The target was the DUF493 domain-containing protein from Saprospiraceae bacterium.

Target sequence: MDSPNKDTSNFRKLLAEEISWPHVYMFKFIVPANLDKEAQIIELFPADSEVSFRSSRTGKYTSITIKSLMNTPDEVLDLYKKAAEIEGVTSL

Starting minibinder sequence: MKKKKKKKEDDDEEEFEEIAADNVVDQVIYYLSYGRSAARAIFKGIVHQFGGQDEKSEETLERFKEILEILLAALYQTLLKEKKKR

Modelled complex:
């Protein structure tokens, strides 16, 4: 409940004003290297999304890049919200 | 033991910051094709979501913002030159 509208409202406005829609949005997430968490994130997105992975220098973290066609800023924000429910996930 | 613990925490934090910075740069470069404003908007959104809850995080992100502003300006000029050359 802390700061419910501060970051989301400003980000939504930036997305709506500065980017054309629909477009292929580039999501990036960082997790501790864990296949279960990676699968949980990927399952949030349409099956036709482009997914790639990169390991950090010694393999402690995995970054997940998902390119997916988004129709509106709200779709992007909703996916960030769902990803935030996964423990240990950092959304960029 | 104290020395070992502090070194491990610094290594983990450094490794996280390395992969995070690489990924932020990738996002910004991707959005440069939409224009400098779009790339700035994405970067500002990342900073807000990353959430500077402590002073160290805020200071690091502010320095990162300054570096990215310089990089964005240079990359945008390069992109404009490439389009004209075509």

Binding was never measured; all structures and outcomes here are computed predictions.

## Candidate 1: Y30F, A38H, F50W

When Y30F, A38H and F50W were introduced into the starting binder, predicted binding weakened. Binder Y30 had hydrogen-bonded to the target's V24 backbone, A38 had grazed target E18 and I19, and F50 had rested on target L92. Phenylalanine lacks tyrosine's hydroxyl and the other replacements added bulk, but the complex could not be modelled confidently, so the cause stayed open.

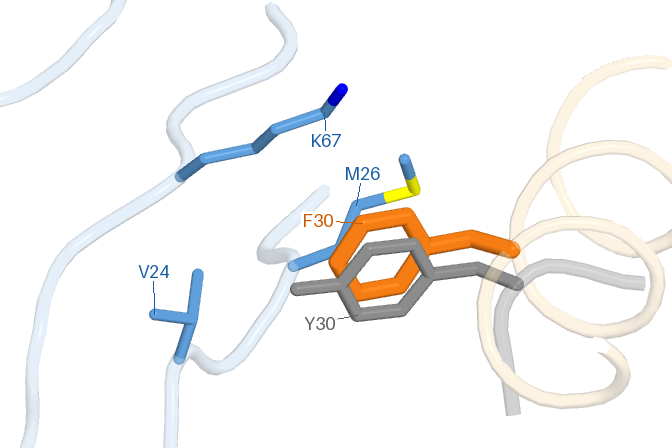
Binder Y30F beside target V24, M26 and K67, with the old side chain gray, the new one orange and target residues blue. Here and below, any dashes link polar atoms that lie close in one sampled model; the description keeps to bonds found in a majority of the models.

## Candidate 2: G45L

For predicted binding, G45L in the binder's second helix was detrimental. Glycine had scarcely reached target F11, whereas leucine lay against both F11 and L15. This apparently suitable hydrophobic contact did not explain the loss, and the starting design stayed the running best.

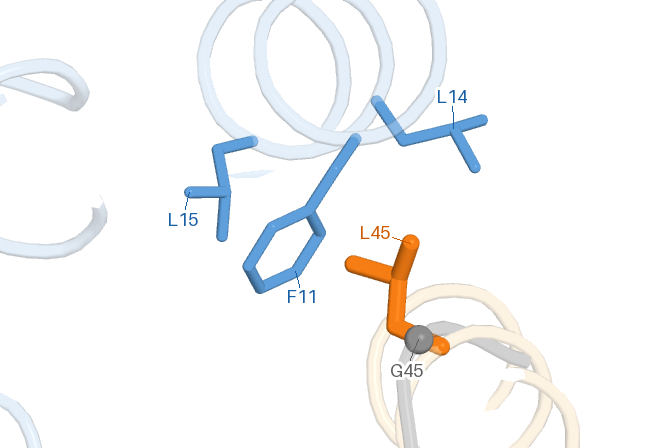
Binder G45L beside target F11, L14 and L15.

## Candidate 3: N23D, Y30F, H48E

As I read the prediction, N23D, Y30F and H48E together were a loss for binding. Binder D23 formed salt bridges with target K28 and R54, and position 48 remained peripheral. However, binder F30 lost the hydrogen bond to target V24, and binder Q27 and Y31 lost theirs to target M26 and H23, respectively. Those losses may have outweighed the new charge pairing.

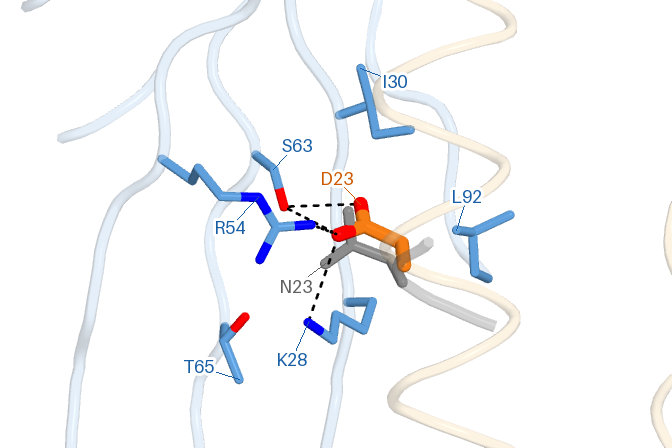
Binder N23D among target K28, R54, S63 and L92.

## Candidate 4: D12A, E15D, N23D

In the D12A, E15D and N23D variant, predicted recognition of the target was about the same. Binder A12 gave up the salt bridge to target K60, and the shorter D15 no longer reached the backbone of target G59 and K60. New salt bridges, from binder D23 to target K28 and R54 and from binder D11 to target R57, may have compensated. The starting design was retained.

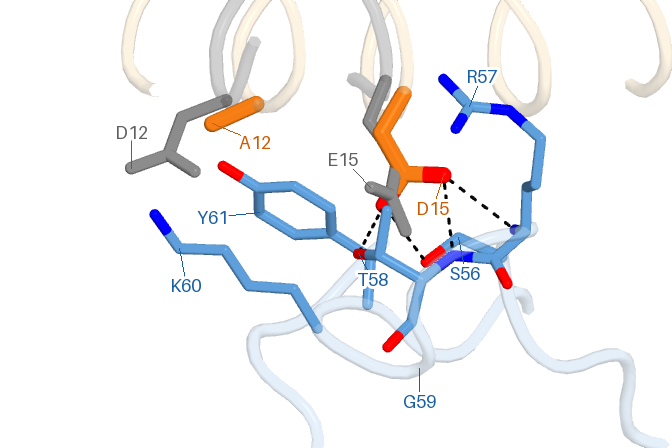
Binder E15D and D12A along target residues S56 to Y61.

## Candidate 5: N23D, G45L, D54H

When N23D, G45L and D54H entered the running best, predicted binding improved, and all three were carried forward. Binder D23 kept the hydrogen bond to target S63 while pairing its negative charge with K28 and R54, although binder D26 lost its own bridge to R54. Binder L45 and H48 settled against target F11, and loop position 54 had no stable contact before or after. Since G45L alone had been unfavorable, the gain could be assigned only to the combination.

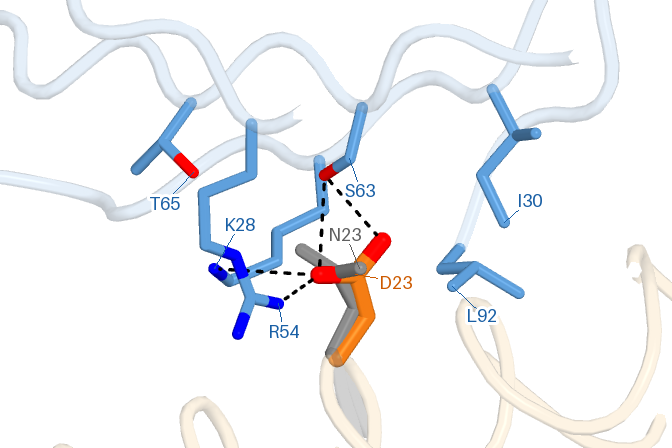
Binder N23D facing target K28, R54, S63 and L92.

## Candidate 6: E15D, K44G, L45E

For predicted binding, E15D, K44G and L45E were jointly detrimental. Binder D15 again fell short of target G59 and K60, and G44 lost a glancing contact with target F11 and L14. Binder E45 still touched target F11, but H48 no longer did. A carboxylate probably suited that aromatic surface poorly, and glycine may have loosened the helix.

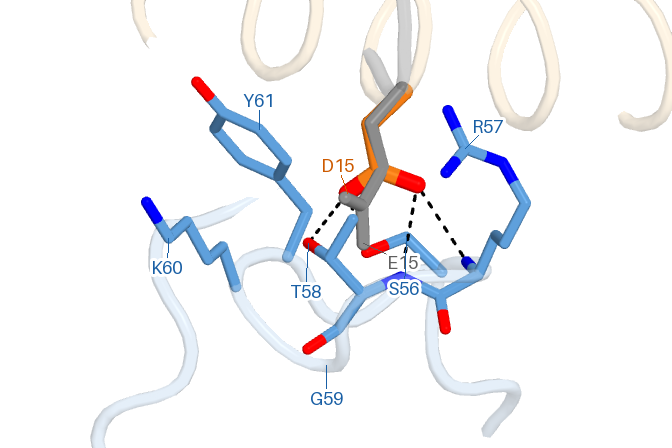
Binder E15D beside target residues S56 to Y61.

## Candidate 7: Q27L, S37T, Q49W

To my eye, Q27L, S37T and Q49W were a predicted loss for binding. Binder L27 stayed against target M26, K28 and L92 but could not reproduce glutamine's hydrogen bonds to the M26 and L92 backbone. Binder W49 only brushed target Y80, where glutamine had fitted closely. Closer contact between binder T37 and target E18 apparently did not make up the difference.

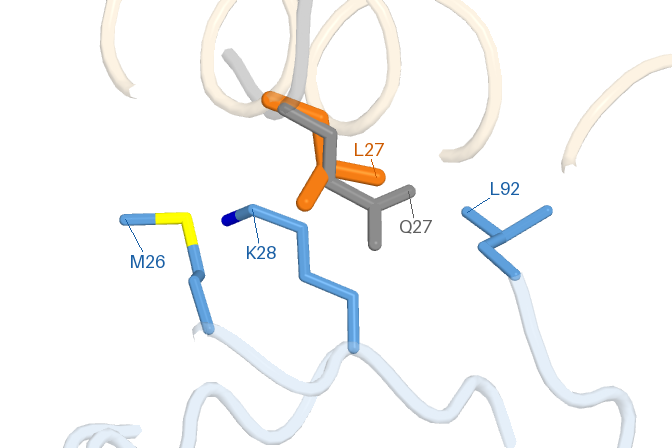
Binder Q27L among target M26, K28 and L92.

## Candidate 8: Y31V

In the Y31V variant, predicted recognition was far poorer. Binder Y31, on the first helix, had nestled among target I19, H23 and Y25 and hydrogen-bonded to H23 and the M26 backbone. Valine made no lasting contact, and binder I42, I46 and H48 also lost packing. This isolated replacement suggested that tyrosine's long ring and hydroxyl helped seat both helices.

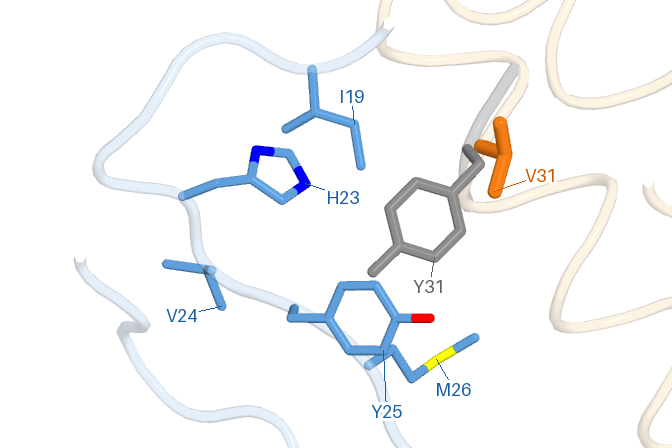
Binder Y31V beside target I19, H23, Y25 and M26.

## Candidate 9: F16L

When F16L was introduced, predicted binding improved, making this the running best. Binder L16 kept contact with target I30 and Y61 but let go of T90. Elsewhere, binder D26 regained its salt bridge to target R54, and binder A41 and K44 met target L14. The smaller hydrophobic side chain may have allowed the helices to settle more comfortably.

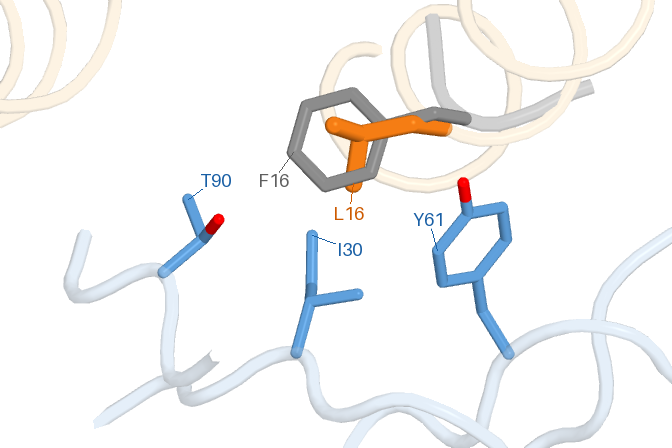
Binder F16L beside target I30, Y61 and T90.

## Candidate 10: Y30P, Y31F, L45E

For predicted binding, Y30P, Y31F and L45E were severely detrimental. Binder P30 lost the hydrogen bond to target V24, and F31 retained only the contact with target I19. Binder E45 stayed on target F11 but left Y80. A proline-distorted helix, missing hydroxyls and a charge on a hydrophobic patch could each have contributed.

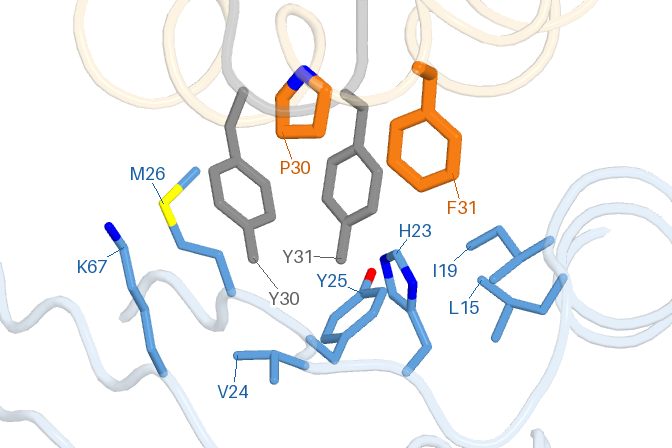
Binder Y31F and Y30P near target I19, H23, V24, Y25, M26 and K67.

## Candidate 11: S37N, A38K, Q53T

As I saw it, S37N, A38K and Q53T were a large predicted loss for binding. Binder N37 lost serine's hydrogen bond to target E18, and K38 found no stable partner. Binder Q53 had touched target T90 and bonded to the S91 backbone, which threonine seemed too short to do. Binder Y31 also lost its bond to target H23, so the disturbance extended beyond the replaced positions.

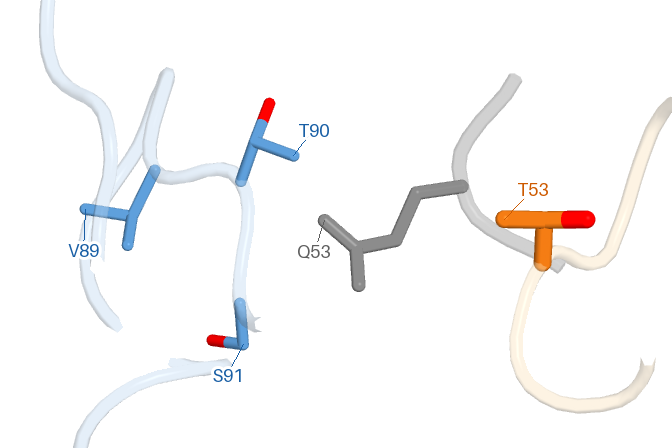
Binder Q53T beside target V89, T90 and S91.

## Candidate 12: A20P, D23P, H54N

In the A20P, D23P and H54N variant, predicted recognition was much poorer. Binder A20 had grazed target I30 and L92, D23 had paired with target K28 and R54, and H54 had by then acquired a hydrogen bond to target T90. No reliable bound arrangement emerged for comparison. The prolines removed a negative charge and plausibly disrupted the first helix.

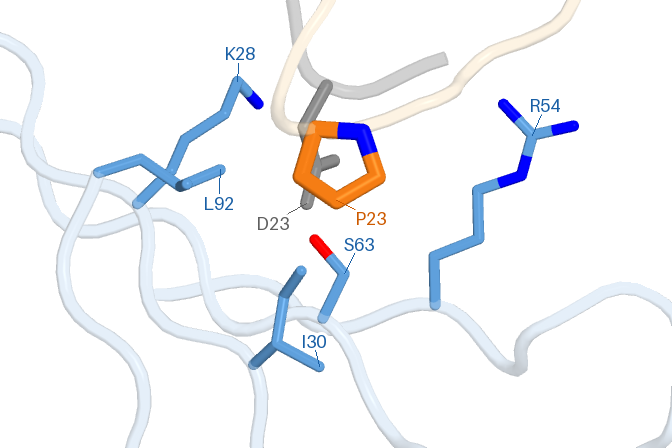
Binder D23P near target K28, R54, S63 and L92.

## Candidate 13: A38R, A41M, I42W

When A38R, A41M and I42W were placed in the second helix, predicted binding weakened sharply. Binder R38 gained a hydrogen bond to the target's E18 backbone, but M41 only skimmed target L14, where alanine had fitted snugly. Binder W42 lost isoleucine's contacts with target I19 and Y25. Together, the larger side chains probably exceeded the available room.

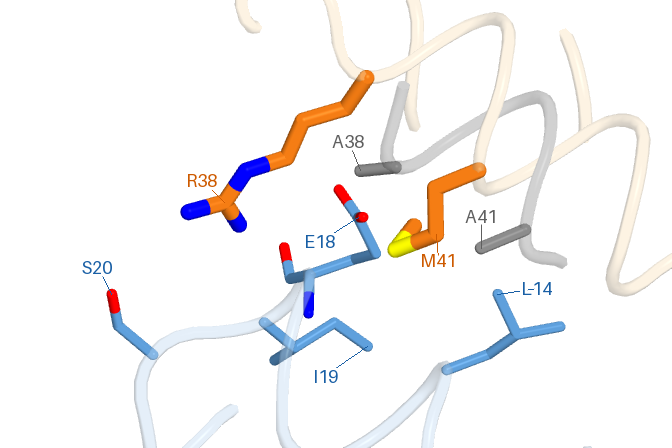
Binder A41M and A38R beside target L14, E18, I19 and S20.

## Candidate 14: D12S, E15I, Y34Q

For predicted binding, D12S, E15I and Y34Q were strongly detrimental. Binder E15 had hydrogen-bonded throughout the target's S56 to K60 loop, whereas nonpolar isoleucine merely leaned on T58 and Y61. Binder S12 traded the salt bridge to target K60 for a hydrogen bond, and Q34 hydrogen-bonded to target H23 in place of ring packing. The lost loop network seemed the likeliest cause, though it was not tested alone.

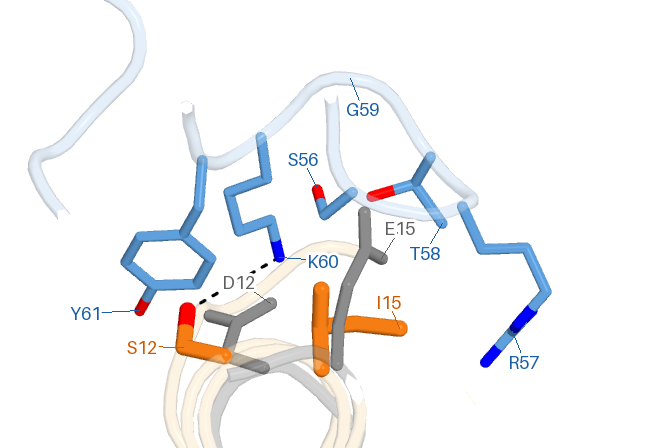
Binder E15I and D12S along target residues S56 to Y61.

## Candidate 15: Y31Q, S37N, Q49E

In my reading, Y31Q, S37N and Q49E were a major loss for predicted binding. Binder Q31 kept none of tyrosine's contacts, E49 left target Y80, and I42 came away from target I19 and Y25. Binder N37 still hydrogen-bonded to target E18. Glutamine's disengagement, like valine's, suggested that position 31 depended on tyrosine's shape as well as its polarity.

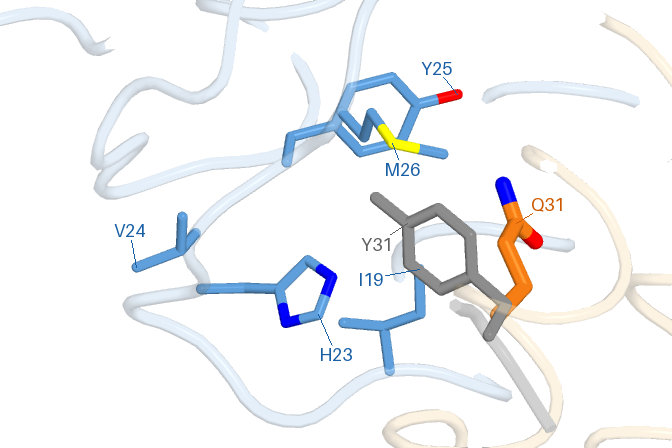
Binder Y31Q beside target I19, H23, Y25 and M26.

## Candidate 16: I19L, S37K, Q77A

In the I19L, S37K and Q77A variant, predicted recognition was better, and all three were kept. Binder L19 preserved contacts with target I30, R54, S56 and S63 and added Y61 and T62. Binder K37 lay against target E18 instead of hydrogen-bonding to it, while position 77, on the third helix, stayed out of contact. Leucine's different branching, lysine's complementary charge or alanine's helix preference might each have helped.

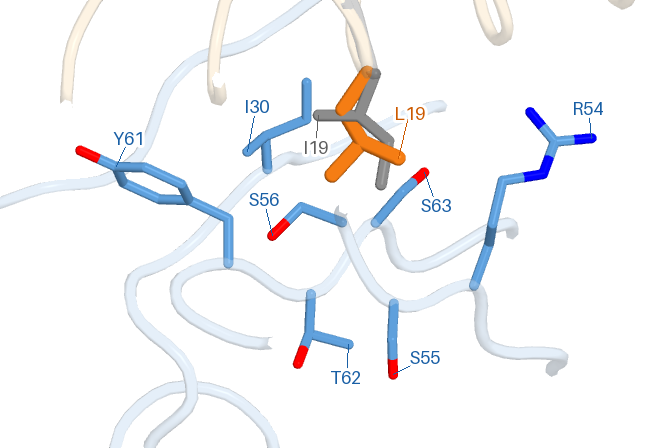
Binder I19L among target I30, R54, S56, Y61, T62 and S63.

## Candidate 17: E15D, E18D, I46T

When E15D, E18D and I46T were introduced into the running best, predicted binding weakened greatly. Binder D15 lost the backbone bonds to target G59 and K60, and D18 lost the salt bridge to target R57. Binder T46 still touched target L92 but offered a more polar surface. Shorter acidic side chains and poorer hydrophobic packing may have acted together.

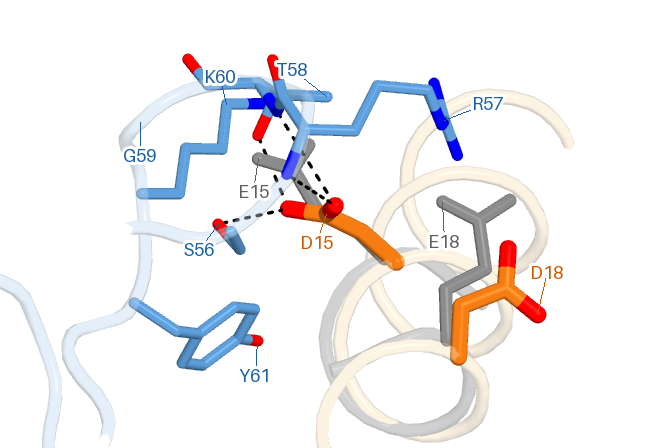
Binder E15D and E18D along target residues S56 to Y61.

## The resulting design

Candidate 16 was the overall best, carrying F16L, I19L, N23D, S37K, G45L, D54H and Q77A. It was predicted to bind far better than the starting design, and its interface was modelled confidently.

Final sequence: MKKKKKKKEDDDEEELEELAADDVVDQVIYYLSYGRKAARAIFKLIVHQFGGQHEKSEETLERFKEILEILLAALYATLLKEKKKR

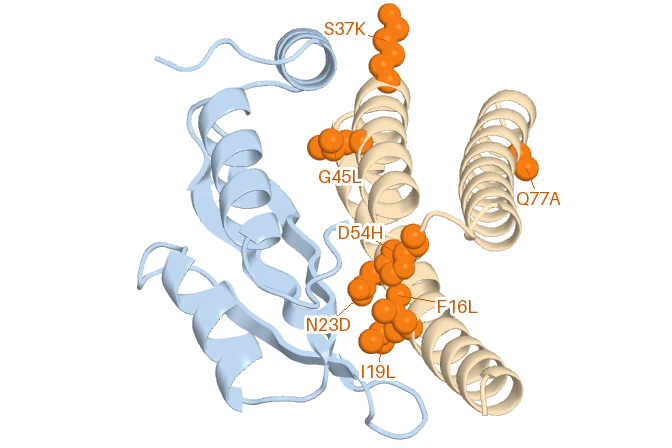
The whole final complex, with the target pale blue, the binder pale orange and side chains that differ from the start as orange spheres.

## What the predictions favored

On the binder's first helix, the predictions favored acidic side chains facing the target's basic ones: D12 at K60, E18 at R57, and D23 and D26 at K28 and R54. Binder E15 reached further around the target's S56 to K60 loop than aspartate did. Leucine suited binder positions 16 and 19 near target Y61, although only F16L was tested alone. Binder Q27, Y30 and Y31 supplied hydrogen bonds to the target backbone, with the clearest evidence for keeping tyrosine at 31.

On the second helix, they favored compact or aliphatic residues: A38, A41 and I42 near target L14, I19 and Y25, and I46 against target L92. Binder F50 and Q53 covered the target's T90 to L92 tail. Binder L45 fitted target F11 and Y80, but featured in an improvement only with other replacements.

The changes to avoid, judging mostly from combined replacements, were prolines in the first helix, bulk at binder positions 38, 41 and 42, glutamate against target F11 or Y80, and side chains too short or too nonpolar to keep the hydrogen bonds to the target backbone.